Interviewer: The target is a CRM domain-containing protein from Gammaproteobacteria, with this sequence: MALTDRQRKQLRTLAHPRKPIVIVGQKGLTDNVMEEINLALEHHELIKVKVNVADRDERSAAVEQICQQTGADLVQRIGFIATLFRRNLKKPVVEL

The starting design is a 63-residue minibinder: SEEERRAEETAKRYVRRNRELILENLRKGVSLKQIAGYLLHQAKVPGSLSAKFFEVFLKELLK

Predicted structure:
Amino acid sequence: MALTDRQRKQLRTLAHPRKPIVIVGQKGLTDNVMEEINLALEHHELIKVKVNVADRDERSAAVEQICQQTGADLVQRIGFIATLFRRNLKKPVVEL
Amino acid sequence: SEEERRAEETAKRYVRRNRELILENLRKGVSLKQIAGYLLHQAKVPGSLSAKFFEVFLKELLK
Repeated sequence: MALTDRQRKQLRTLAHPRKPIVIVGQKGLTDNVMEEINLALEHHELIKVKVNVADRDERSAAVEQICQQTGADLVQRIGFIATLFRRNLKKPVVEL
Repeated sequence: SEEERRAEETAKRYVRRNRELILENLRKGVSLKQIAGYLLHQAKVPGSLSAKFFEVFLKELLK
């Protein structure tokens, strides 16, 4: 079962003051960037990623690829910022 | 392909080894999708396997 509307709203509220901690730059979704995203998700569960891709369609495709490859849910996407959530089953930190 | 078969077997083995962790989190209300995402990362399976593969396999295992 995917995140409920209540959970998504709660996650958006929790994410609001957070700053992007991973930047996808001009090299795109490299193995190094993907590992960085995976480690950030493991440590924080809820993160923002800045996807520095100017073309809207390419940016949307990059966000989709990130979610498919990491297994994260897309909580919100505003402009260049994608808010992602993936539960750490052993060491959960975000309260829902 | 043979590479895909090995990746699938690795993933299935990891799920079986972590059955109790999976069941515990299901009881706590963690979604199957979220569990699959965690397992995808932890299993470090090479290739094109996705969280959807784990989700489908988990559904079959839990029947």

Where do they meet?

Designer: The site spans target helices, strands and a loop running from Arg86 to Lys90. The binder's Leu21, Asn25, Ile35 and Tyr38 gather around target Leu89, while its Lys33, Gln34 and His41 make polar contacts. All structures and binding effects here are computed, not measured, and may be mistaken.

Interviewer: Call the best design so far the parent. What does Tyr38Phe do?

Designer: Predicted affinity falls. Tyr38, in the binder's second helix, rests against target Asn88 and Leu89, and the mutant has no reliable placement. Phenylalanine keeps the ring, so the hydroxyl seems useful at this partly polar spot.

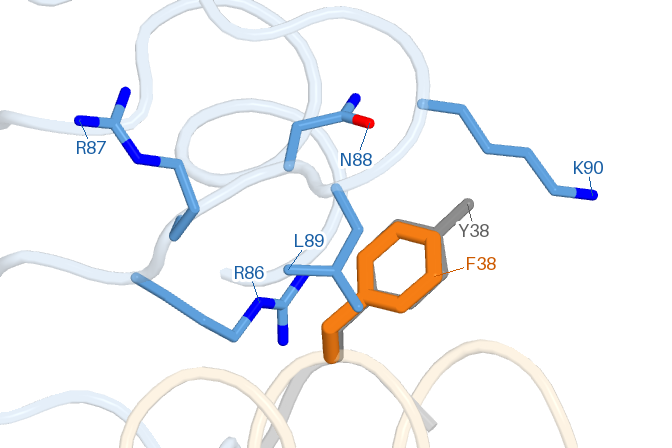
Tyr38Phe, with the old side chain gray, the new one orange and target Arg86 to Lys90 blue. Here and below, any dashes link polar atoms that lie close in one sampled model; only those that persist from model to model count as bonds in the text.

Interviewer: How about Leu21Arg, Gln34Ser and Gly37Ile together?

Designer: The modelled interaction gets much weaker, with no clear binding mode. In the parent, Leu21 on the first helix touches target Leu89 and Lys90, and Gln34 on the second hydrogen-bonds to target Asp73 and the backbone of Phe85 and Arg87. Serine may be too short for those bonds, but no change is isolated here.

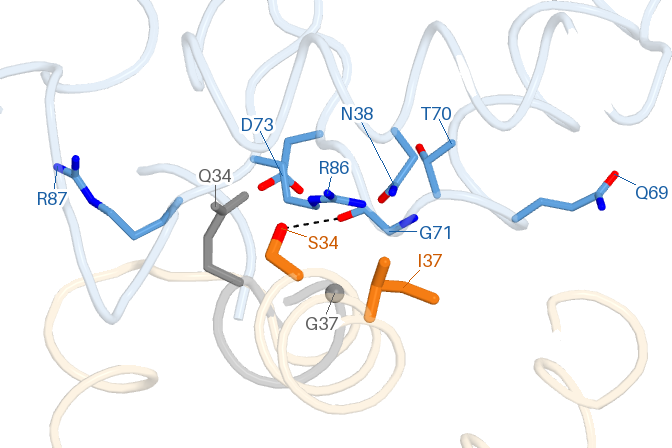
Gln34Ser and Gly37Ile near target Gly71, Asp73 and Arg86.

Interviewer: And Gln34Tyr with Gln42Lys and Ser50Met?

Designer: This mutant is expected to be a far weaker binder, and its position is uncertain. The parent's Gln42 only grazes target Glu42, and its Ser50 has no lasting contact. Losing Gln34's hydrogen bonds is a plausible cause, though the other changes could contribute.

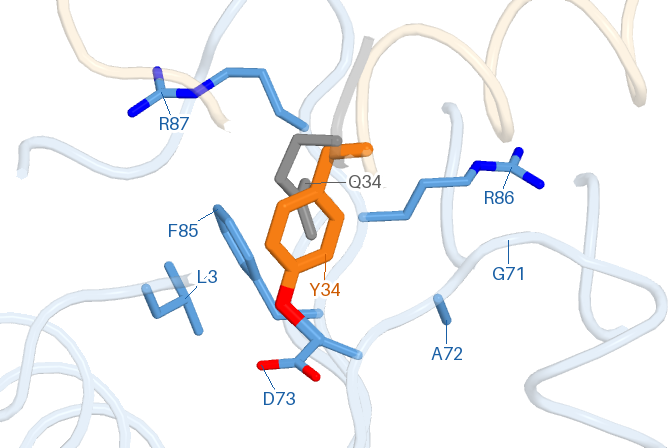
Gln34Tyr beside target Asp73, Phe85 and Arg87.

Interviewer: What happens with Asn25Phe?

Designer: Predicted affinity falls sharply. Asn25, on the binder's first helix, lies against target Leu89. A hydrophobic ring might seem a good partner for leucine, yet the mutant finds no convincing fit, perhaps for lack of room.

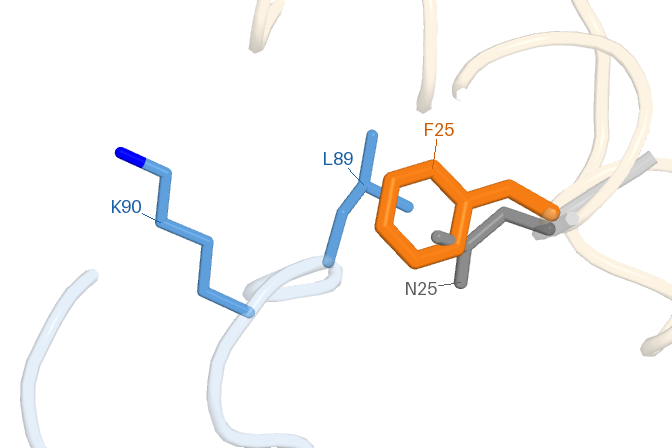
Asn25Phe with target Leu89 and Lys90.

Interviewer: What about Gly47Ser?

Designer: The modelled interaction gets much stronger, and this mutant becomes the parent. The glycine, in a binder loop, has no stable contact, whereas serine touches target Met34 and hydrogen-bonds through its backbone to target Gln69. Binder Ser31, Lys33 and Tyr38 also gain hydrogen bonds to target Met1, Ala72 and Asn88, respectively. Serine is less flexible than glycine and may steady the loop.

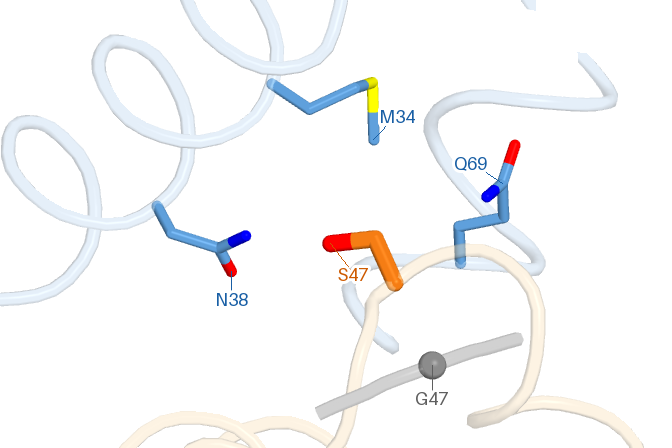
Gly47Ser near target Met34 and Gln69, with the old binder laid onto the new pose.

Interviewer: How do Val30Glu, Lys33Tyr and Ser47Gln fare?

Designer: Predicted affinity falls a long way, leaving no trustworthy arrangement. In the parent, Val30 touches target Arg87, Lys33 bonds to the backbone of target Ala72, and Ser47 meets target Met34 and Gln69. New charge or bulk could upset any of these.

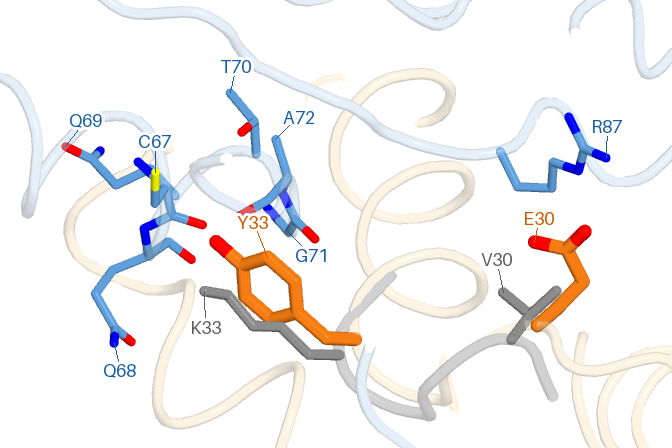
Lys33Tyr and Val30Glu overlaid on the parent's pose, with target Gly71, Ala72 and Arg87.

Interviewer: And Gln34Val alone?

Designer: A much weaker binder is expected, with no dependable placement. Valine's short, nonpolar side chain cannot reproduce glutamine's bonds to target Asp73 and the nearby backbone. This single change suggests that the amide and its reach matter.

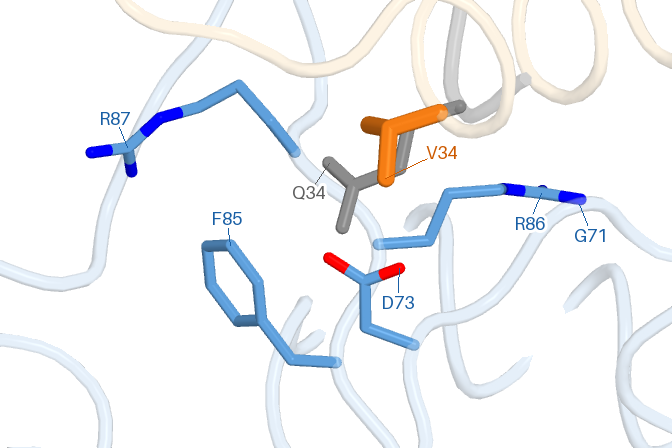
Gln34Val facing target Asp73, Phe85 and Arg87.

Interviewer: What does Asn25His do?

Designer: It makes the modelled interaction far weaker, and the fit becomes uncertain. Histidine is polar but fares poorly, as phenylalanine does, so the space beside target Leu89 may not accept a ring.

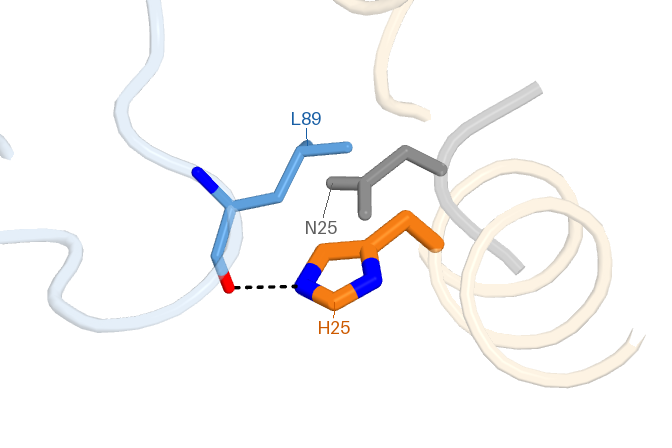
Asn25His next to target Leu89.

Interviewer: Suppose Asn25Asp, Ser31Asn and Gln34Phe come together.

Designer: Predicted affinity falls steeply, and no clear complex emerges. Aspartate puts charge beside target Leu89, and phenylalanine removes the binder's Gln34 amide. Binder Ser31 bonds to target Met1 backbone to backbone, which asparagine could in principle preserve. Their effects cannot be separated.

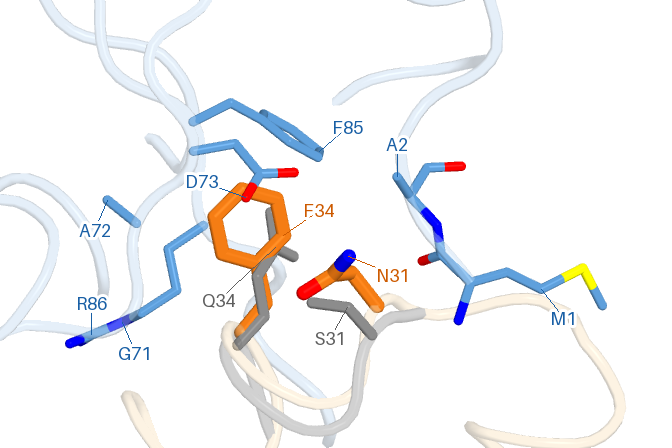
Gln34Phe and Ser31Asn overlaid on the parent's pose, with target Met1, Asp73 and Phe85.

Interviewer: How about Gly37Glu?

Designer: The mutant is expected to bind far more weakly and cannot be placed reliably. Gly37, on the binder's second helix, just brushes target Thr70, Gly71 and Arg86. Having no side chain probably lets the helix sit close, an advantage that glutamate's possible attraction to arginine would not replace.

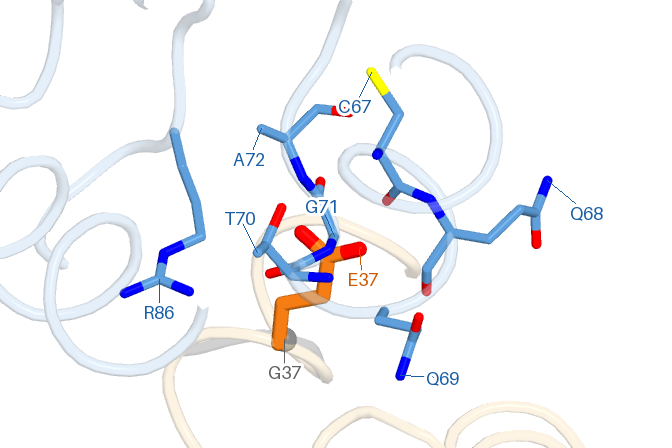
Gly37Glu overlaid on the parent's pose, with target Thr70, Gly71 and Arg86.

Interviewer: What happens with Phe54Ser?

Designer: Predicted affinity rises, and the change is carried forward. The phenylalanine, on the third helix, only skims target Gln68 and Gly71, and serine makes no regular contact, so local contacts don't explain the gain. Elsewhere, binder Lys33 gains a salt bridge to target Asp73, and binder Ser47 and Ser50 settle against target Gln69. The binder loses Ser31's bond to Met1, Ser47's contact with Met34 and Ser50's bond to the Gln69 backbone. Removing the ring may let it sit differently.

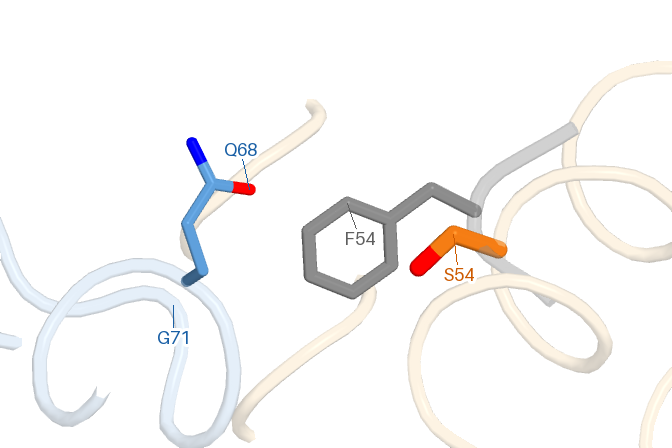
Phe54Ser near target Gln68 and Gly71.

Interviewer: And Leu40Gln?

Designer: Predicted affinity is essentially unchanged, so the parent stays. Either side chain at this second-helix position only grazes target Gln69, although binder Ser47 regains its contact with target Met34.

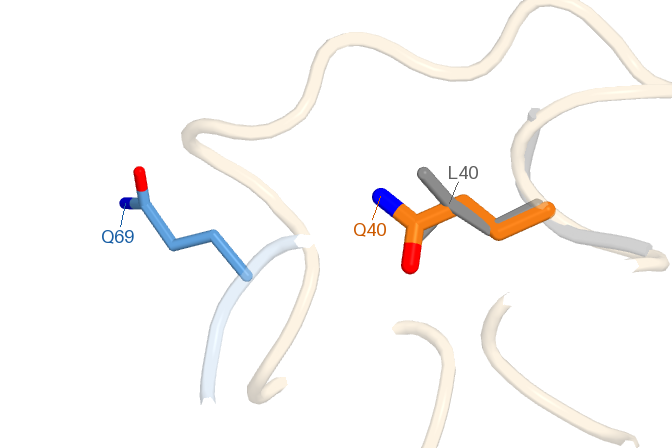
Leu40Gln beside target Gln69.

Interviewer: What of Asn25Ile, Tyr38Thr and Ser50Gln?

Designer: The modelled interaction gets far weaker, with no settled binding mode. Threonine probably cannot both cover target Leu89 and bond to Asn88 as tyrosine does. Isoleucine also adds branching beside target Leu89, and glutamine adds length beside target Gln69, so the blame may be shared.

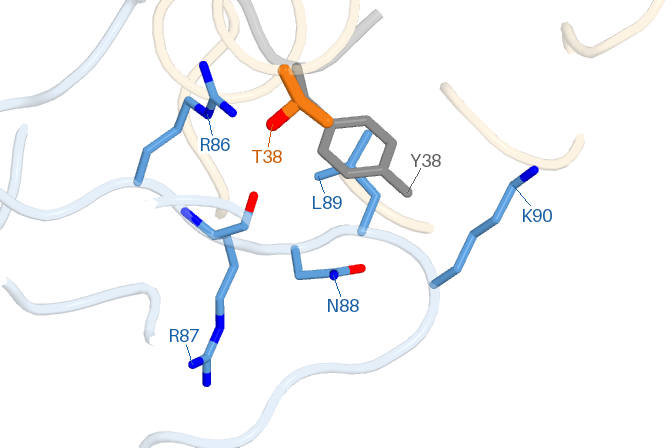
Tyr38Thr overlaid on the parent's pose, with target Asn88 and Leu89.

Interviewer: How do Arg17Glu, Leu40Gln and Ser50Ala fare?

Designer: This mutant is expected to be a stronger binder, and all three changes are kept. Binder position 17, on the first helix, has no steady contact either way. Gln40 still grazes target Gln69, and Ala50 rests against it as serine does. Binder His41 gains a hydrogen bond to target Glu35 and Ser47 again touches target Met34, while Gln34 loses its bond to the target's Phe85 backbone. Leu40Gln alone is neutral, which points to the other changes or the combination; alanine might stabilize the third helix.

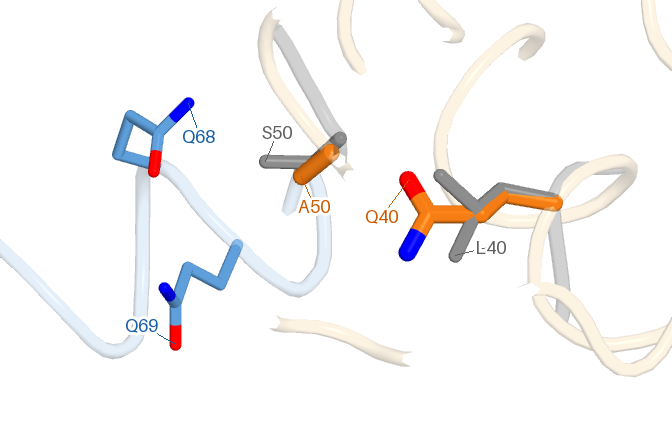
Ser50Ala and Leu40Gln near target Gln68 and Gln69.

Interviewer: What about Leu21Ala, Leu32Tyr and Ile35Met?

Designer: Predicted affinity falls greatly, and the placement is unreliable. The parent's Leu21 and Ile35 both contact target Leu89, while its Leu32 scarcely reaches target Met1. Shrinking one leucine and reshaping the isoleucine may loosen that hydrophobic cluster, though none of the three is tested alone.

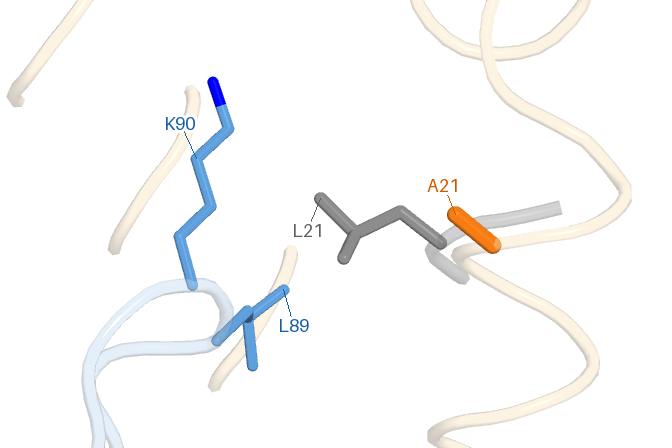
Leu21Ala overlaid on the parent's pose, with target Leu89 and Lys90.

Interviewer: And Ile35Met, Gly37Phe and His41Trp?

Designer: The modelled interaction gets much weaker, without a credible fit. The parent's His41 bonds to target Glu35 and touches target Asn38 and Leu39. Larger rings at binder positions 37 and 41 may push the helix away, and methionine may disturb packing on target Leu89.

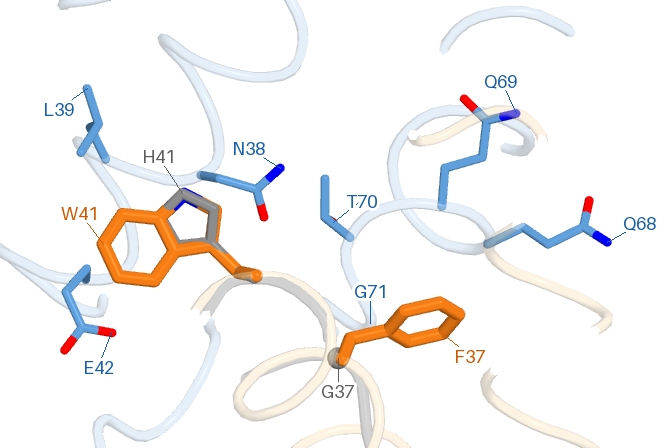
His41Trp and Gly37Phe near target Asn38, Leu39, Thr70 and Gly71.

Interviewer: Which design comes out best overall?

Designer: The one carrying Arg17Glu, Leu40Gln, Gly47Ser, Ser50Ala and Phe54Ser. Its interface is confidently modelled, and its predicted affinity is far above the starting design's. Its sequence is: SEEERRAEETAKRYVRENRELILENLRKGVSLKQIAGYLQHQAKVPSSLAAKFSEVFLKELLK

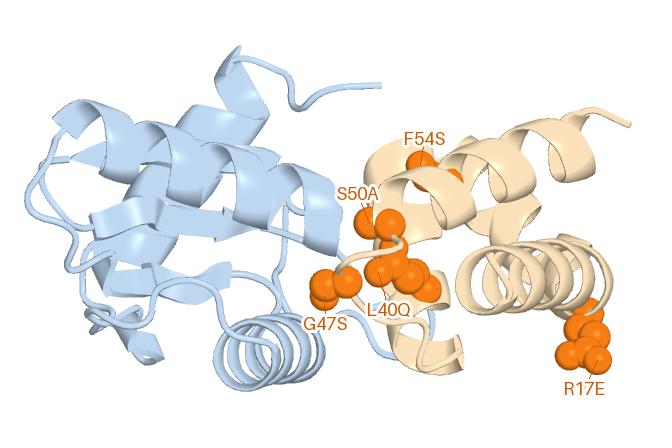
The final complex, with the target pale blue, the binder pale orange and side chains that differ from the start as orange spheres.

Interviewer: So what does this target want from a binder?

Designer: The predictions favor surrounding target Leu89 with hydrophobic Leu21 and Ile35, a compact Asn25, and Tyr38 with its hydroxyl. They favor glutamine at binder position 34 for target Asp73 and the Arg87 backbone, and glycine at 37. Binder Lys33 and His41 add polar contacts, although they, like Leu21 and Ile35, are never changed alone. Near target Gln69, small binder residues do well: serine at 47 and 54 and, less certainly, alanine at 50. The changes to avoid, on these predictions, are rings at 25, bulk at 37, and losing the hydrogen-bonding groups at 34 or 38.